The starting design was an antibody Fv that sat with its three heavy-chain CDR loops against an acidic face of an acyl carrier protein from Bacteroidota. All structures and outcomes described here were computed predictions, untested by experiment.

Target: MTKEEVIKKVDAFLIDEFEIEADQIKPDANFKDDLEIESLDFVDIVVIIEREFGFKVKGEEMTHIRQLSDLYDYIEEQVKVHS

Starting heavy chain (HC) and light chain (LC): VH: EVQLVESGGGLVQPGGSLRLSCAASGFFLRYVSINWVRQAPGKGLEWVGEIRGKRKKFTTHYAESVKGRFTISRDDSKNSLYLQMNSLKTEDTAVYYCARREVPTGTRVPSGSYLAPWGQGTTVTVSS VL: DIVMTQTPLSLSVTPGQPASISCKSSQSLLHSKGINLLNWVLQKPGQSPQRLIYEASNRFSGVPDRFSGSGSGTDFTLKISRVEAEDVGVYYCMQSLTLITFGQGTKLEIK

The predicted pose of the binder on its target:
Amino acid sequence: MTKEEVIKKVDAFLIDEFEIEADQIKPDANFKDDLEIESLDFVDIVVIIEREFGFKVKGEEMTHIRQLSDLYDYIEEQVKVHS
Amino acid sequence: EVQLVESGGGLVQPGGSLRLSCAASGFFLRYVSINWVRQAPGKGLEWVGEIRGKRKKFTTHYAESVKGRFTISRDDSKNSLYLQMNSLKTEDTAVYYCARREVPTGTRVPSGSYLAPWGQGTTVTVSS
Amino acid sequence: DIVMTQTPLSLSVTPGQPASISCKSSQSLLHSKGINLLNWVLQKPGQSPQRLIYEASNRFSGVPDRFSGSGSGTDFTLKISRVEAEDVGVYYCMQSLTLITFGQGTKLEIK
């Protein structure tokens, strides 16, 4: 799975399942400040990631995710490791 | 799979109350807008009301025909929402659907363009 | 409130012939981003409503290409180029610009 395919899938579920506006979707968007996604919402995001990408997420691996590009990079790496 | 299931319909007398449920699977209700739509026997679709998701602070809107009598609420722990119907009238007799407001993938229109999925409906009969 | 008016309210069509349904809104449905927030919904006998067309002219996946939507602003049309038996049901236009309003519905029957 390419980085571009990861980005498309992530952007799609943010729009479809969190009603985030397409013009808010930027690599440097901060989850809390720009996207209004709180720490507890990440529990739900983990469920969606596991569903869409087929790998198990560990909570300690998510502590570094602050902006959208962090999530893209994390998922790309995990897809490679678990492929 | 993305799915909505209504329940709680039944027979009630005029002036009575009834609570309908809408349970979601495959997505989280608290982030999206859900609408109630009803259809009286042999009649067309009528929008009843909506509850917006977390980003819109769970605001609700109602059709004038039900305002003050119907209330939409949610229970995130059950991924469900409810339609509380009070002071029921015979003209409230209908099949009640819940439906998610969705924006087509790739569109830039922010407020949702259509309703999908729809539940199978639950029947409310208000009769003496 | 935006009022949606459909004509005709009932249509009886010989299989293989075209059908056309008009939907008029009391206010323009053209969003500031240049998109008409008009949808067409089909309710087949005994079924829940199902999506058909969004943004006036775009078919959802799985909708046959014999269905086409057109129009802008306040005047919209749904056309079926060759009606088939499976097309029977009630067709609704639906605006989503300000809350949601449905047209009265158009019942399509086969002669």

Residues were numbered sequentially along each chain. In CDR-H1, HC F28, R30 and Y31 met the target helix bearing D41, D44, V47 and I48. CDR-H2 reached the target loops around E19 and E36, and CDR-H3 lay near target D16 and E21. The LC stood outside the interface. Each round tested a mutation in the parent sequence, the best design up to that point.

In round 1, the HC Y31A variant was judged highly detrimental to predicted binding. The tyrosine had rested against target F18, D41 and D44 and hydrogen bonded to both aspartates. Alanine offered neither ring nor hydroxyl, and the variant could not be placed reliably on the target.

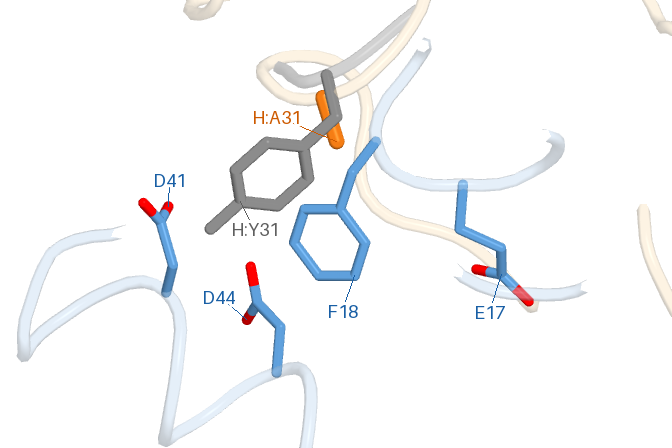
HC Y31A, with the old side chain in gray, the new in orange, and target E17, F18, D41 and D44 in blue. Throughout, dashed lines are the polar contacts of just the one model drawn; some don't hold up in repeat predictions, and the text doesn't count them.

In round 2, incorporating HC Y31R was predicted to reduce affinity sharply. Arginine could in principle have paired with the target aspartates, yet no convincing binding mode emerged. Together, the two substitutions suggested that the site depended on tyrosine's combination of aromatic packing and hydrogen bonding.

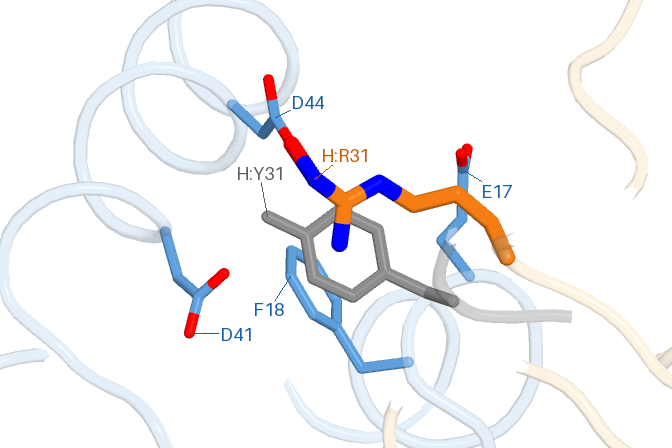
HC Y31R with target E17, F18, D41 and D44.

The round 3 binder, with HC V32K, was modelled as much weaker than the parent sequence. Valine had nestled against target E17 and E19. Despite these acidic neighbors, lysine left the complex poorly defined, perhaps because a compact shape mattered more here than complementary charge.

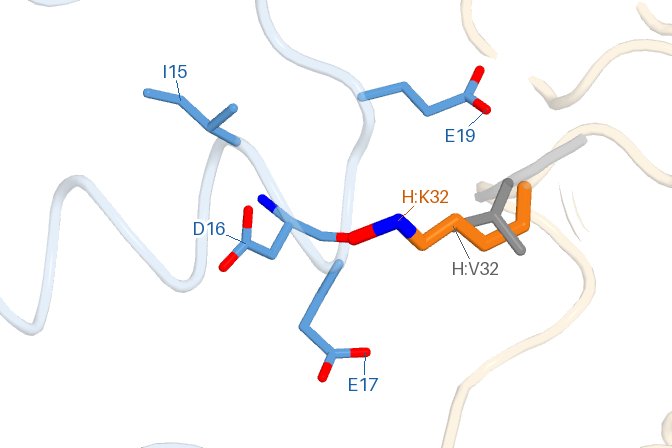
HC V32K with target I15, D16, E17 and E19.

For the HC F27R variant of round 4, the computed verdict was detrimental. Phenylalanine had only grazed target E17, and the variant had no dependable placement. So faint a contact did not explain the loss, although the ring may have helped shape CDR-H1.

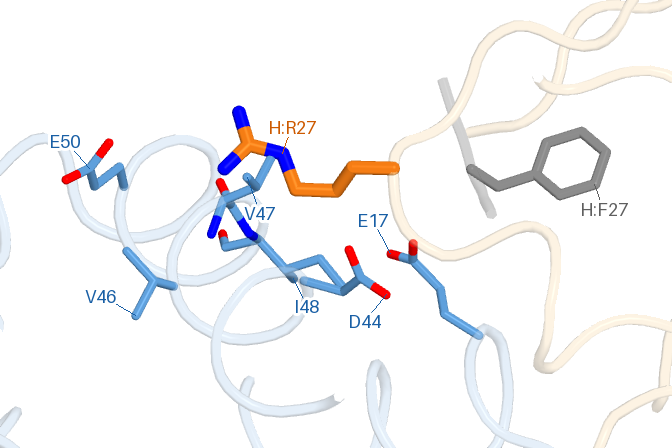
HC F27R, laid onto the earlier design's pose, with target E17, D44, V47 and I48.

In round 5, incorporating HC E102S was predicted to boost affinity. The glutamate had held its negative charge close to target D16. Neutral serine merely brushed that aspartate, which gained a salt bridge with HC R100. Relieving the repulsion probably favored this pairing, and the mutation was carried forward.

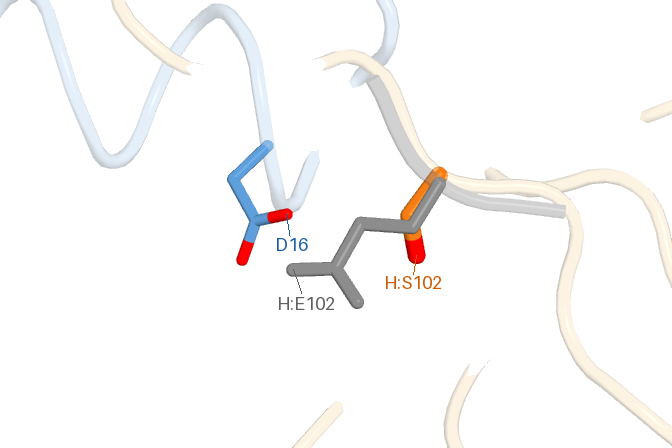
HC E102S with target D16.

With HC R55I, the round 6 binder was expected to be weaker than the parent sequence. Arginine had lain against target I20 and hydrogen bonded to target Q24 and the L35 backbone. Isoleucine, whose side chain could donate no hydrogen bond, made only glancing contacts.

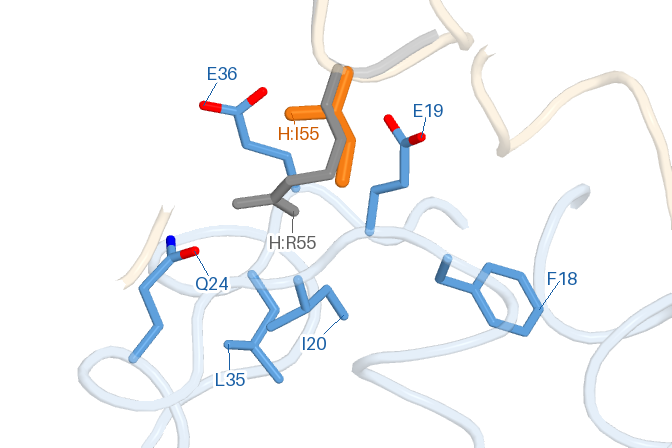
HC R55I with target I20, Q24, L35 and E36.

Round 7 assessed HC F28K, and the prediction was unfavorable. The ring had covered target D44, V47 and I48, whereas lysine kept only the aspartate contact. A salt bridge appeared between HC R101 and target E19, but apparently could not make up for uncovering the hydrophobic patch.

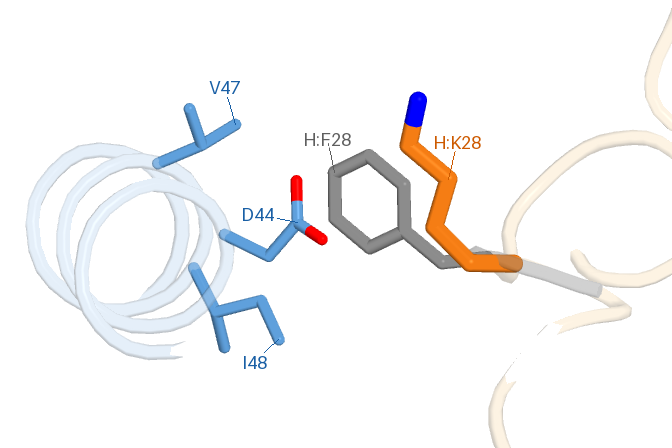
HC F28K with target D44, V47 and I48.

Introducing HC R55Q in round 8 raised predicted affinity, and the mutation was kept. Glutamine preserved the hydrogen bond to the target L35 backbone, though not the one to target Q24, and HC R100 gained a hydrogen bond to the target D16 backbone. Set beside the isoleucine result, this suggested that HC position 55 needed a hydrogen bond donor more than a positive charge.

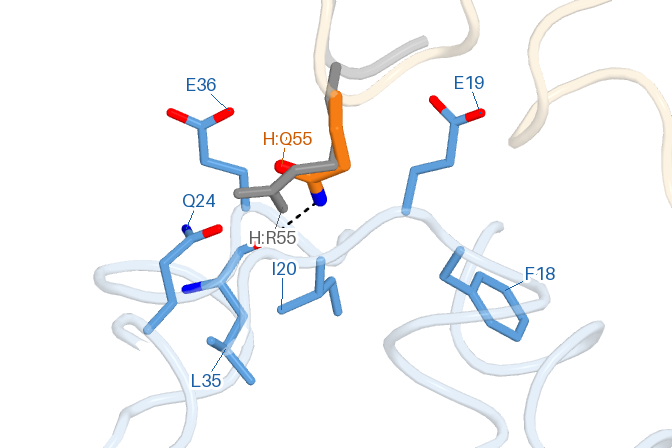
HC R55Q with target I20, Q24, L35 and E36.

The round 9 binder, with HC S111P, was modelled as comparable to the parent sequence, which was retained. Neither residue made lasting contact with the target, and this part of CDR-H3 seemed to tolerate proline's restricted backbone.

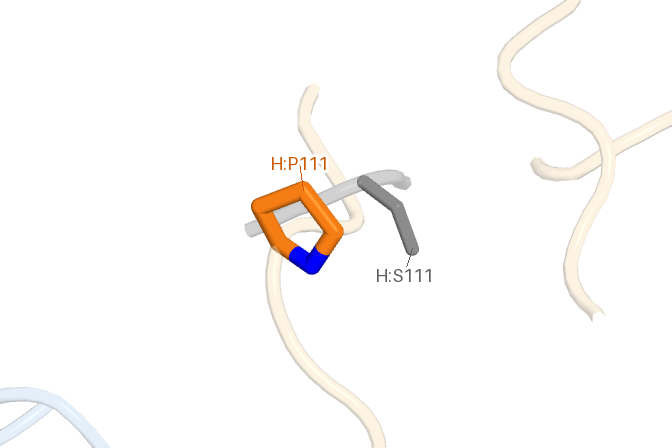
HC S111P, with no target residue near enough to draw.

In round 10, the HC R108G variant was judged inconsequential for predicted binding and was not adopted. Both arginine and glycine only skimmed target A22. Even against an acidic protein, a positive charge without a partner appeared to add little.

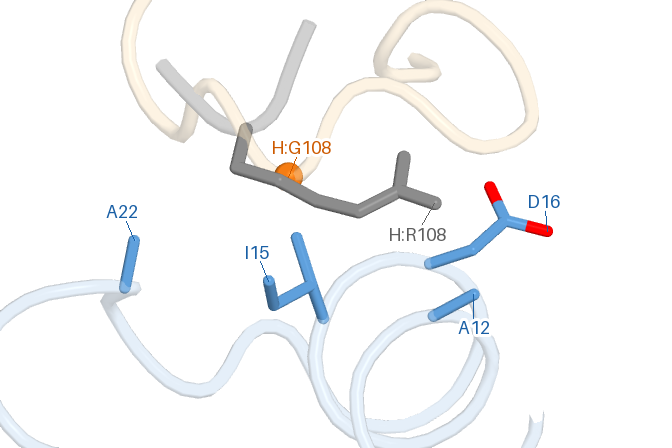
HC R108G with target A12, I15, D16 and A22.

In round 11, incorporating HC K54G was predicted to lower affinity greatly. Lysine had packed against target D41, formed a salt bridge with it and hydrogen bonded to the target E36 backbone. Glycine lost all of this, and the bond from HC R100 to the target D16 backbone also disappeared. Unlike the charge removed in round 10, this one had specific partners.

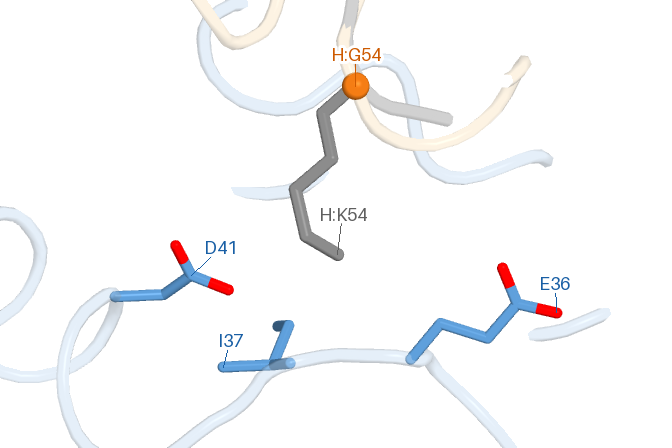
HC K54G with target E36, I37 and D41.

The binder carrying HC G53K in round 12 was computed to be far weaker than the parent sequence. Glycine had made marginal contact with target E19, and with lysine no trustworthy arrangement was found. The contacts left the cause open, but the loop may have lacked room for a side chain or needed glycine's backbone freedom.

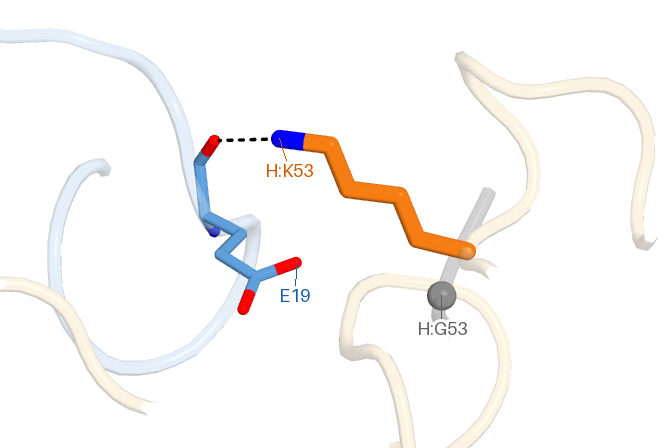
HC G53K with target E19.

For HC S33T in round 13, the computed verdict was beneficial. In the parent sequence, serine had held target E19 through a backbone hydrogen bond alone. Threonine kept that bond and restored a side-chain bond seen in the starting design, while HC P110 settled against target A22. Threonine's branching may have steadied the hydroxyl, and the mutation was carried forward.

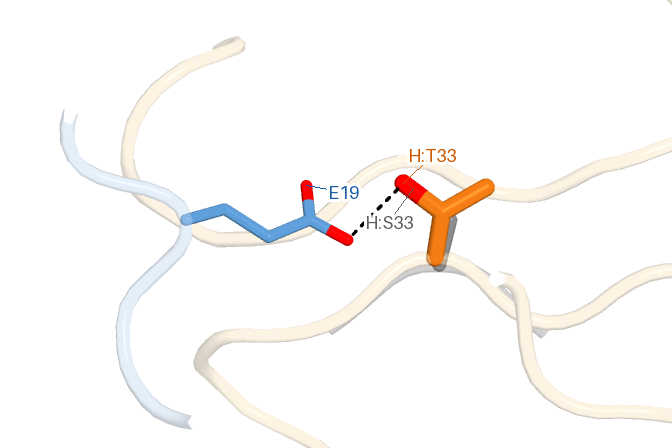
HC S33T with target E19.

Introducing HC R30T in round 14 cut predicted affinity steeply. Arginine had formed a salt bridge with target D41, whereas the short, neutral threonine found no stable partner. HC K54 also lost its bond to the target E36 backbone, and HC P110 its packing with target A22. New contact between HC V32 and target E19 evidently did not compensate.

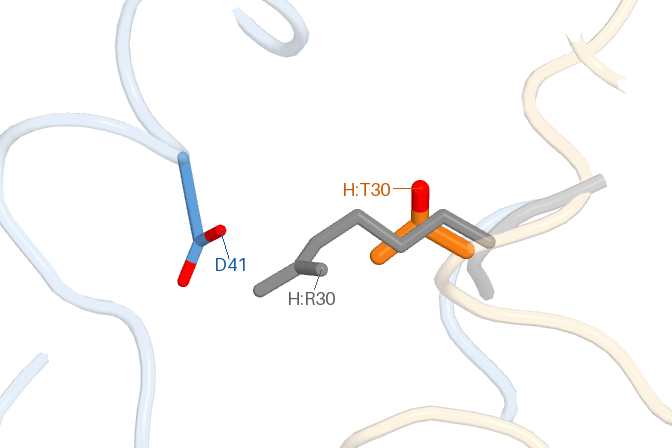
HC R30T with target D41.

In round 15, the binder with HC S111P, now in the background containing HC T33, was predicted to be on a par with the parent sequence. The position again had no persistent target contact. Neighboring HC P110 lost its packing against target A22, suggesting that this contact mattered little. The mutation was not kept.

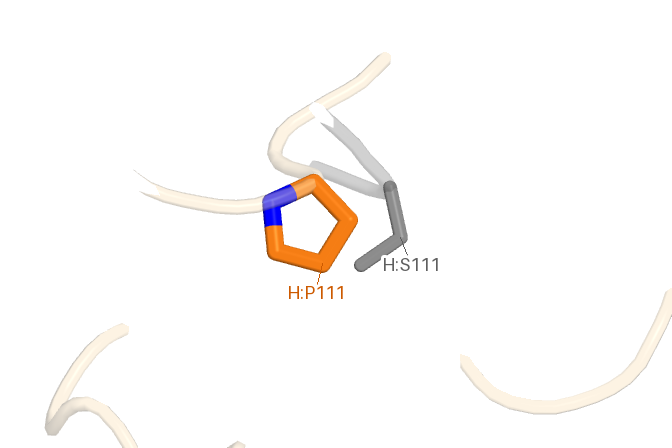
HC S111P, with no target residue within drawing range.

The best design overall carried HC S33T/R55Q/E102S and an unchanged LC. It was predicted to bind far better than the starting design, with a confidently modelled interface.

Final design: VH: EVQLVESGGGLVQPGGSLRLSCAASGFFLRYVTINWVRQAPGKGLEWVGEIRGKQKKFTTHYAESVKGRFTISRDDSKNSLYLQMNSLKTEDTAVYYCARRSVPTGTRVPSGSYLAPWGQGTTVTVSS VL: DIVMTQTPLSLSVTPGQPASISCKSSQSLLHSKGINLLNWVLQKPGQSPQRLIYEASNRFSGVPDRFSGSGSGTDFTLKISRVEAEDVGVYYCMQSLTLITFGQGTKLEIK

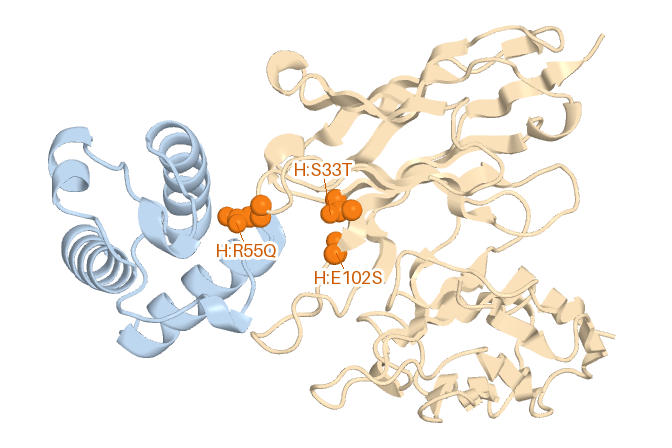
The final complex, with the target in pale blue, the binder in pale orange and side chains that differ from the start as orange spheres.

The predictions favored aromatic packing flanked by well-placed positive charges. Tyrosine at HC 31 suited target F18, D41 and D44, phenylalanine at HC 28 covered target V47 and I48, and HC R30 and K54 both paired with target D41. Further salt bridges in the final model, not tested by mutating their binder residues, joined HC R52 and R101 to target E19, HC K56 to target E21, and HC R100 to target D16. Neutral polar side chains were preferred elsewhere: threonine at HC 33 for target E19, glutamine at HC 55 for the target L35 backbone, and serine at HC 102.

The predictions disfavored an acidic residue beside target D16, a purely hydrophobic one at HC 55, and removal of either basic partner of target D41. They also penalized the lysine or arginine tried in place of HC F27, F28, Y31, V32 or G53. Acidic as this target was, it appeared to reward positive charge only where a side chain could reach a partner without sacrificing packing or loop shape.